# Substitutions in a nanobody against an Acinetobacter polymorphic toxin type 47 domain-containing protein

Target sequence: MSAITGVKAKQISGNASKNEITQNGYSFKKGIDLDLRGKNYSNKDALNIAFEKTGVPKNEFTVTKWAVDQNGKSFPAEYRVLSGSNRGAEVSVDLGHTSNGTPGAPHVGWQTPGKKNTVGHIFLDNVNVNRSKSKD

Starting nanobody, numbered sequentially along the chain: QVQLVESGGGLVQPGRSLRLSCAASGYNLDYAFVAWYRQAPGKQRELVASITMDGSTKYADSVKGRFTISRDNGKNTVYLQMNSLKPEDTAVYYCNVVSRDYWGQGTQVTVSS

Predicted complex (target, then binder):
């Protein structure tokens, strides 16, 4: 379900918003990470961008984790490429982490294939599912 | 170096139409996730329309049925066709490549009798 509802982008770019991303010592990766908070983009919008960022066609991904939202409805929470030349590409939905050096804000994560991959995050006001509680 | 240039704004009477263009250099818009935003004086910037990498479109409720976002393959340009313009559509309109957070400088649209 698409969620552009006529809501205007708020001018709420404040230090508090950036603190949530960096509160565990994570450094925002200019040119890699994307901050969509306060702009009313949907989880689906962020997933579409994440697949683009991996450089891998979406049809090569397999859903590898499912999670339930607060109403008990199941959604994909992790996609991975399991074989072939693009093996290891990943897209995931995370509420945010508490570990040192990890982003604390809700996000869709993405990862290019291979051992020398690029890892990025697309920050959102909220996500409806969390791939793994507190750790991913 | 990436540059987005909006054009096609102007002063028009209510009920008329305008077509805005967003032309890019240094970046290929053919499969980009592109959005149009607008900002009226004294107001917050708001999302108006978007077109995804695969061509799917979305619209703010306030413009649905009146505005159409489209892409012209080969001209590296995204358009916003604005029909049945109302005074409340008066704003500076901005083009944005969402995945890269690239912005143009904006084009003014004024709807007034």

All structures and outcomes below are predictions from a structural model, plausible but never measured.

Candidate 1. Ser99Ala changed a CDR3 residue of the starting nanobody, the first reference. The serine lay against target Ile49 and hydrogen-bonded to target Glu52 and, through its backbone, Lys53. Computed binding went up, and this became the reference. In a shifted pose, alanine rested against Glu52 and Lys53 and kept the backbone bond, while binder Phe33 gained contacts with target Asn48 and Glu52. A methyl group probably fitted this helix better than a hydroxyl.

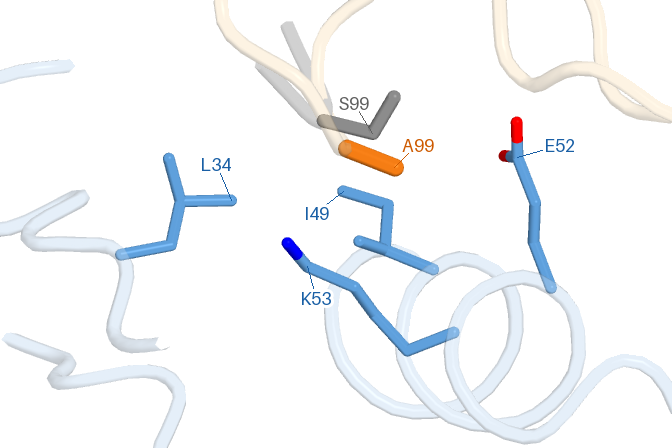
Ser99Ala near Ile49, Glu52 and Lys53, with the old side chain gray, the new one orange and target residues blue. Only one of the repeated predictions is pictured each time, with dashes for its possible hydrogen bonds; the text goes by what most predictions agree on, which may be fewer bonds.

Candidate 2. Val98Ile enlarged a CDR3 side chain that sat against target Tyr41 and Ile49. The substitution was predicted to be deleterious and was dropped. No reliable pose emerged; this hydrophobic spot may have lacked room for another carbon.

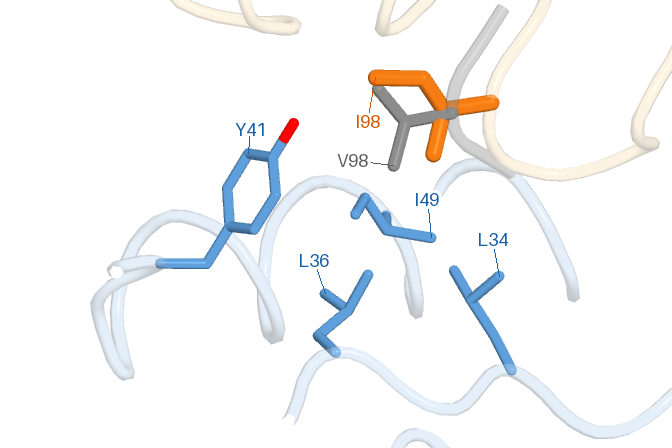
Val98Ile with target Leu34, Leu36, Tyr41 and Ile49.

Candidate 3. Asp54Tyr replaced a CDR2 residue with no stable target contact. It was expected to help and entered the reference. The tyrosine only grazed target Asn48 and Lys58, but binder Met53 now also lay against Asn48, so the benefit may have been indirect.

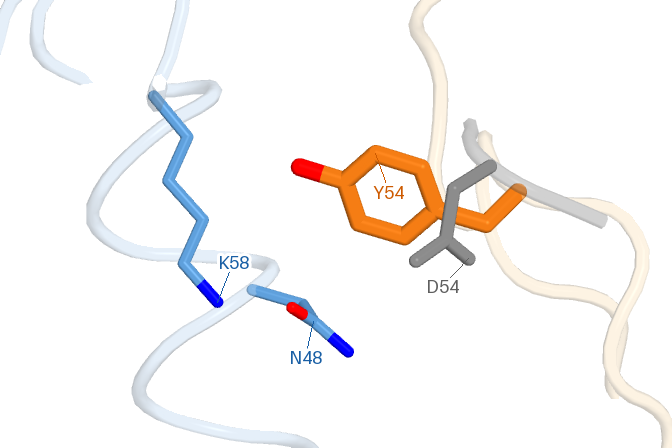
Asp54Tyr with target Asn48 and Lys58.

Candidate 4. Tyr31Thr + Arg100Phe altered a CDR1 tyrosine that brushed target Glu52 and a CDR3 arginine close to the likewise positive target Lys53. The pair was predicted to be beneficial and became the reference. The pose shifted, and Thr31 still only brushed Glu52. Phe100 lay against Lys53 and formed a backbone hydrogen bond to target Gln11. Exchanging charge repulsion for packing was a plausible cause, although neither substitution was tested alone.

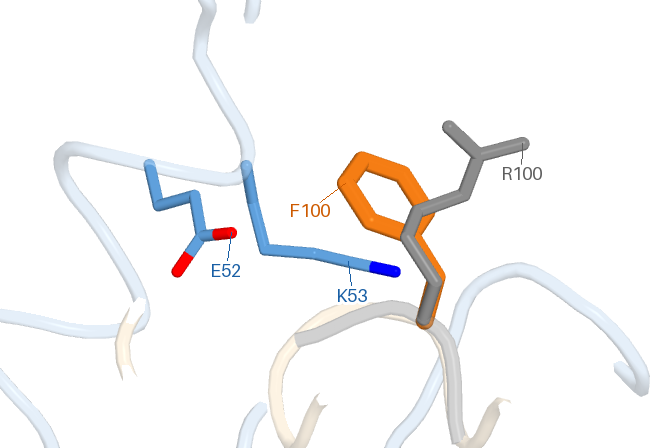
Arg100Phe with target Glu52 and Lys53, the old binder overlaid on the new pose.

Candidate 5. Tyr102Lys changed a CDR3 residue in light contact with target Lys10 and Gln11. Computed binding went down, so tyrosine stayed. The pose moved and the lysine found no lasting partner. Losing the ring may have mattered, as may adding positive charge near Lys10.

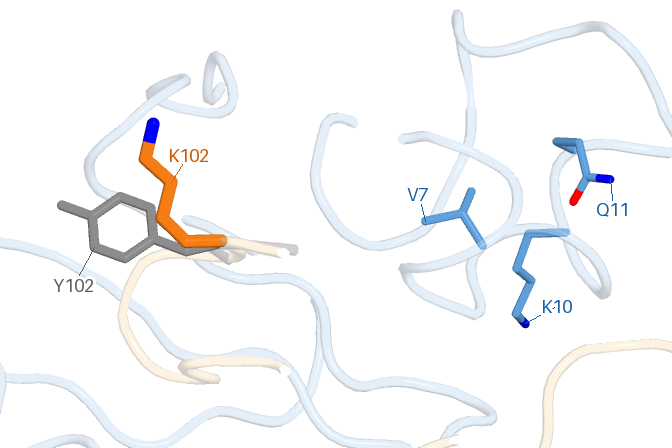
Tyr102Lys with target Val7, Lys10 and Gln11.

Candidate 6. Val98Trp + Phe100Arg replaced the valine nestled among target Leu36, Tyr41 and Ile49 and the phenylalanine contacting Gln11 and Lys53. This candidate was predicted to bind more weakly and was set aside. It adopted a different pose, with Trp98 against target Ile32, Asp33, Leu34, Ile49 and Lys53, and Arg100 hydrogen-bonded to the Lys53 backbone. The indole's broader contact probably reflected displacement from the valine's site, though either substitution could have caused the loss.

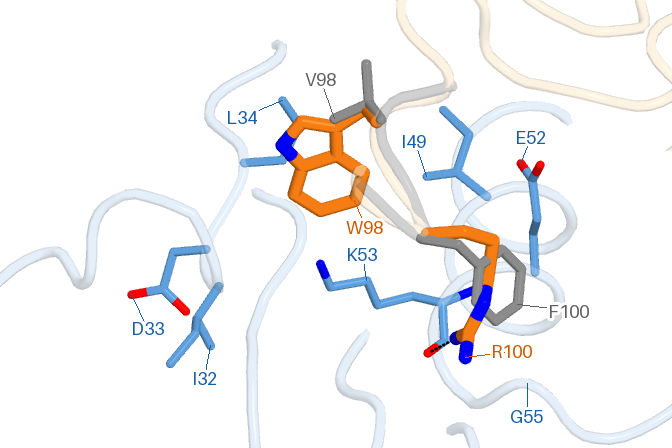
Val98Trp + Phe100Arg near target Leu34, Ile49 and Lys53, the old binder overlaid on the new pose.

Candidate 7. Ala99Glu put an acid where alanine had rested against target Glu52 and Lys53. It was predicted to be very harmful and was rejected. In a shifted pose, the glutamate lay against target Leu34. Binder Tyr27 and Phe33 lost their hydrogen bonds to Glu52, and Phe33 exchanged target Asp45 for Leu34. New Glu52 contacts from binder Tyr54 and Ser56 did not compensate. The side chain was probably too long, and its charge may have clashed with Glu52.

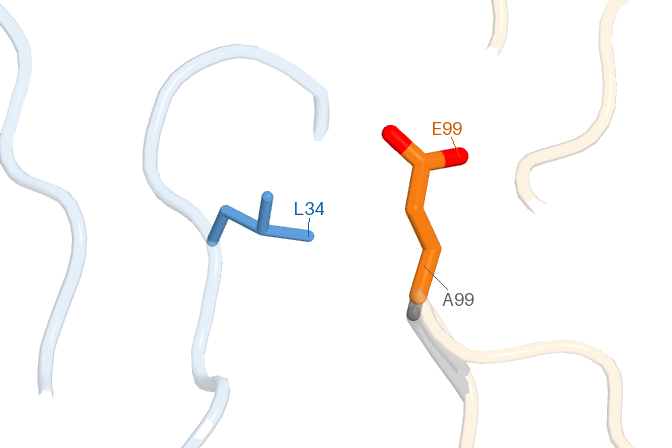
Ala99Glu with target Leu34, the old binder overlaid on the new pose.

Candidate 8. Phe33Asp + Phe100Leu removed two rings. Phe33, in CDR1, had covered target Tyr41, Asp45 and Ile49, and Phe100 had lain against Lys53. Computed binding fell sharply, and both rings were retained. The model could not place this binder with confidence. An acid beside Asp45 and the nonpolar Ile49 looked a poor match, but its effect could not be separated from the leucine's.

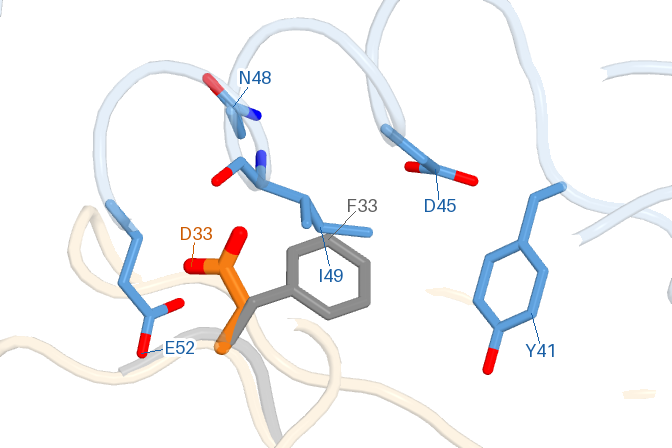
Phe33Asp near target Tyr41, Asp45 and Ile49, overlaid on the earlier pose.

Candidate 9. Ala99Arg put a positive side chain at the alanine's contact with target Glu52 and Lys53. It was expected to hurt badly and was discarded. No dependable pose was found. Since both charges had fared poorly here, size was the likelier problem.

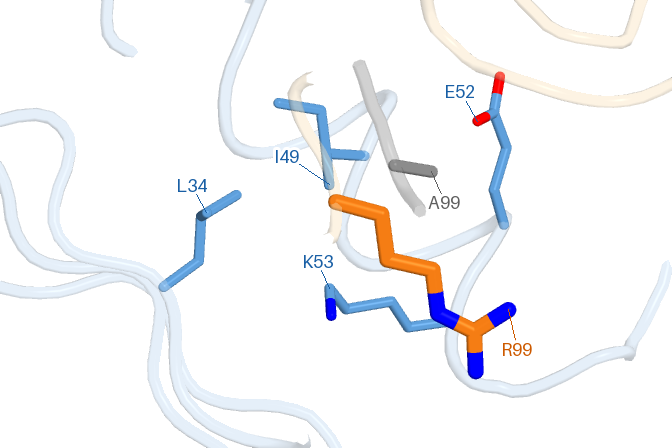
Ala99Arg with target Leu34, Ile49, Glu52 and Lys53.

Candidate 10. Thr31Tyr + Ala99Ser restored two starting residues, replacing a threonine that skimmed target Glu52 and the alanine against Glu52 and Lys53. The pair was predicted to be deleterious and was not kept. The pose shifted, leaving Tyr31 without a steady contact. Ser99 regained its hydrogen bond to Glu52, and binder Tyr54 settled against target Asn48. However, binder Phe33 lost its backbone bond to Glu52, and Val98 left target Ile49. As in candidate 1, the serine's bond seemed to come at the expense of other contacts, although Tyr31 may have contributed.

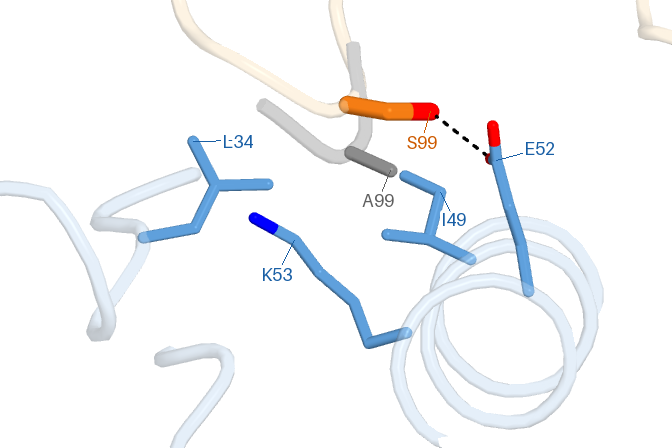
Ala99Ser with target Leu34, Ile49, Glu52 and Lys53.

Candidate 11. Tyr54Leu exchanged the ring that grazed target Asn48 and Lys58 for an aliphatic group. Computed binding declined, and the reference stood. Leucine made no stable contact, the pose shifted, and binder Met53 came away from target Glu52. Hydrophobicity alone apparently could not replace the tyrosine.

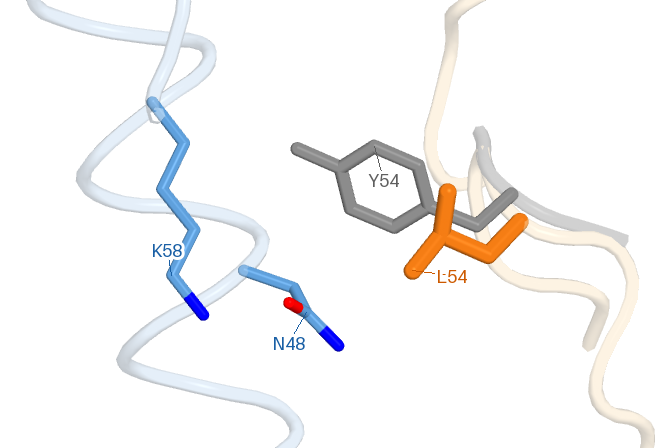
Tyr54Leu with target Asn48 and Lys58.

Candidate 12. Ala99Pro + Asp101Pro changed the alanine beside target Glu52 and Lys53 and a CDR3 aspartate that lay against target Gln11 and Ile12, hydrogen-bonding to the Ile12 backbone. This candidate was predicted to bind far more weakly and was dropped. It had no trustworthy pose. Proline restricts the backbone and lacks an amide hydrogen, so either substitution could have distorted the loop.

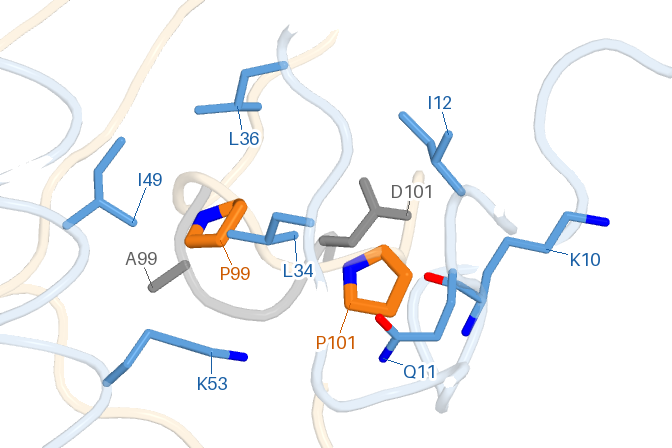
Ala99Pro + Asp101Pro near target Gln11, Ile12 and Lys53, overlaid on the earlier pose.

Candidate 13. Phe33Leu + Thr52Glu altered the ring over target Tyr41, Asp45 and Ile49 and a CDR2 threonine that just reached target Asn48. The pair was predicted to be strongly deleterious and was rejected. In a shifted pose, Leu33 kept Asp45 and Ile49 but lost Tyr41 and the backbone bond to target Glu52. The new glutamate only skimmed target Lys44 and Asn48. Binder Ala99 gained Ile49, while Met53 lost target Glu52. Leucine may have been too small to span the site, though the added acid could also have been responsible.

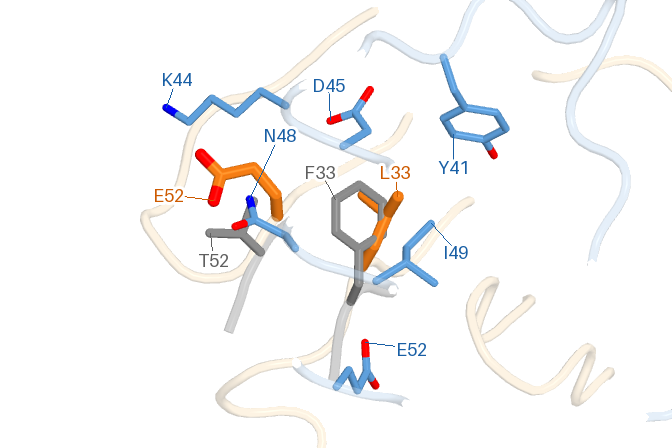
Phe33Leu + Thr52Glu near target Tyr41, Lys44, Asp45, Asn48 and Ile49.

Candidate 14. Tyr27Met + Tyr102Val removed a CDR1 hydrogen bond to target Glu52 and the light CDR3 contact with target Lys10 and Gln11. The pair was expected to hurt, and both tyrosines stayed. Neither replacement held a contact, although binder Phe100 reached Glu52 as the pose moved. Methionine had no hydroxyl to offer Glu52, but the loss could also have come from position 102.

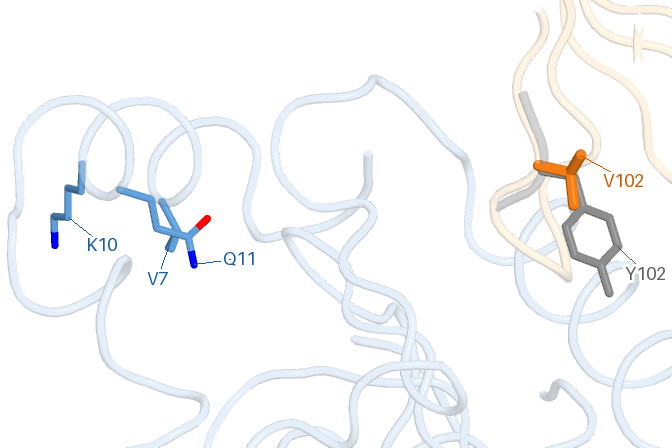
Tyr102Val with target Val7, Lys10 and Gln11.

Candidate 15. Tyr54Asp returned the starting residue to the position bordering target Asn48 and Lys58. The reversal was predicted to be harmful and was not adopted. Aspartate made no steady contact, and binder Met53 again lost target Glu52. Together with candidate 11, this suggested that Tyr54 helped position its neighbor.

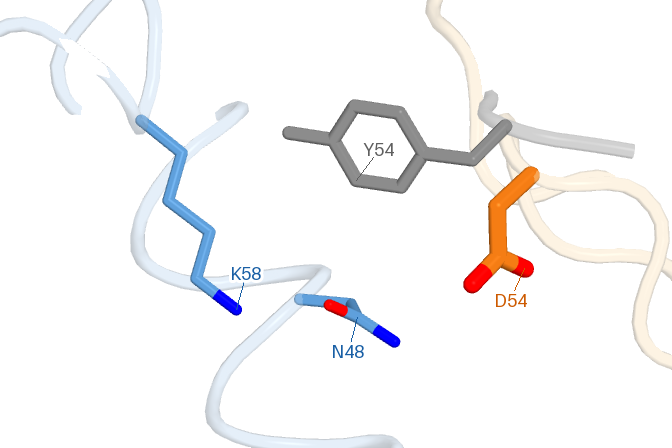
Tyr54Asp with target Asn48 and Lys58.

Candidate 16. Val98Trp + Ala99Gly enlarged the residue against target Leu36, Tyr41 and Ile49 and trimmed the one against Glu52 and Lys53. Computed binding dropped steeply, leaving the reference unchanged. No convincing pose was obtained. Tryptophan may have crowded its site, and glycine may have loosened the loop.

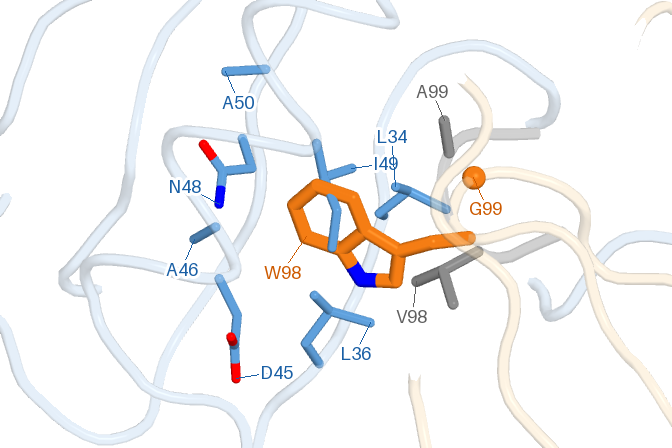
Val98Trp + Ala99Gly near target Leu34, Leu36 and Ile49, overlaid on the earlier pose.

Candidate 17. Phe33Trp enlarged the ring covering target Tyr41, Asp45 and Ile49. It was expected to hurt severely and was discarded. The model settled on no reliable pose, suggesting that aromatic character was insufficient and the ring's size mattered too.

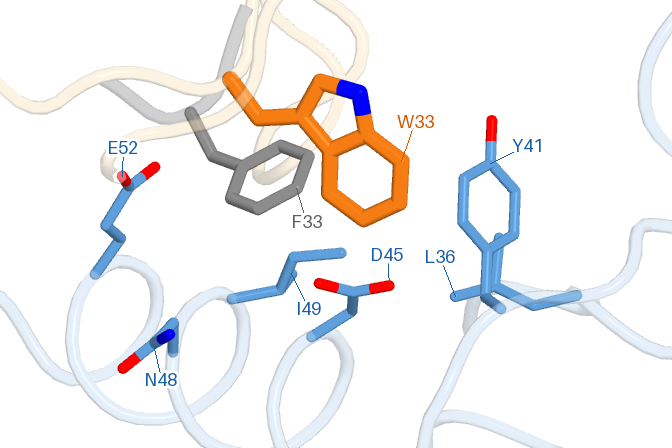
Phe33Trp near target Tyr41, Asp45 and Ile49.

Candidate 18. Phe33Lys replaced the same ring over target Tyr41, Asp45 and Ile49 with a flexible, positive chain. This candidate was predicted to bind much more weakly and was not kept. Its pose was uncertain. Any attraction to Asp45 apparently could not make up for losing a flat, nonpolar surface.

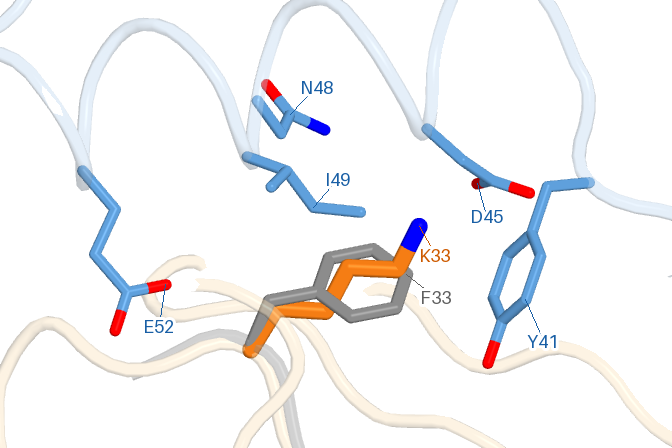
Phe33Lys near target Tyr41, Asp45 and Ile49, overlaid on the earlier pose.

The best design was candidate 4, carrying Tyr31Thr + Asp54Tyr + Ser99Ala + Arg100Phe. Its computed binding was far above that of the start, and its predicted interface was moderately confident.

Its sequence: QVQLVESGGGLVQPGRSLRLSCAASGYNLDTAFVAWYRQAPGKQRELVASITMYGSTKYADSVKGRFTISRDNGKNTVYLQMNSLKPEDTAVYYCNVVAFDYWGQGTQVTVSS

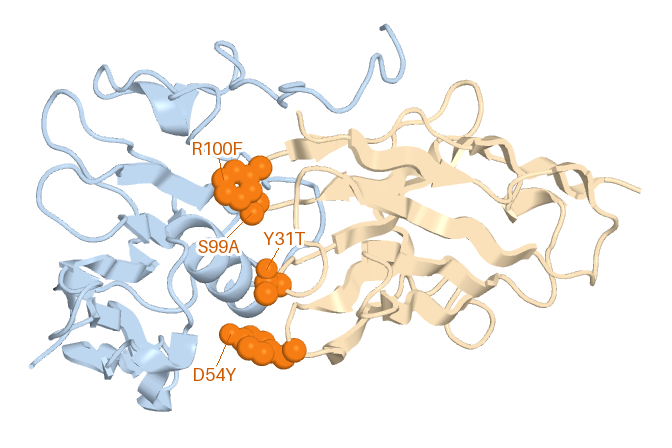
The final complex, with the target pale blue, the binder pale orange and side chains differing from the start as orange spheres.

The predictions favored a closely fitted nonpolar center over target Tyr41 and Ile49, made by phenylalanine at binder position 33 and valine at 98. Binder framework residues Tyr37 and Leu47 also met Tyr41. Against target Glu52 and Lys53, they favored a small alanine at 99 and, on evidence from paired substitutions only, phenylalanine over arginine at 100. At the edges, they favored tyrosines at 54 and 102, and possibly at 27, which hydrogen-bonded to Glu52.

Other modelled contacts were never tested alone. Binder Lys58 formed a salt bridge with target Asp45, binder Met53 lay against target Asn48 and Glu52, and binder Asp101 and Trp103 met target Ile12. The predictions argued against added bulk at 98, long or charged side chains at 99, prolines at 99 and 101 together, and every replacement tried for Phe33.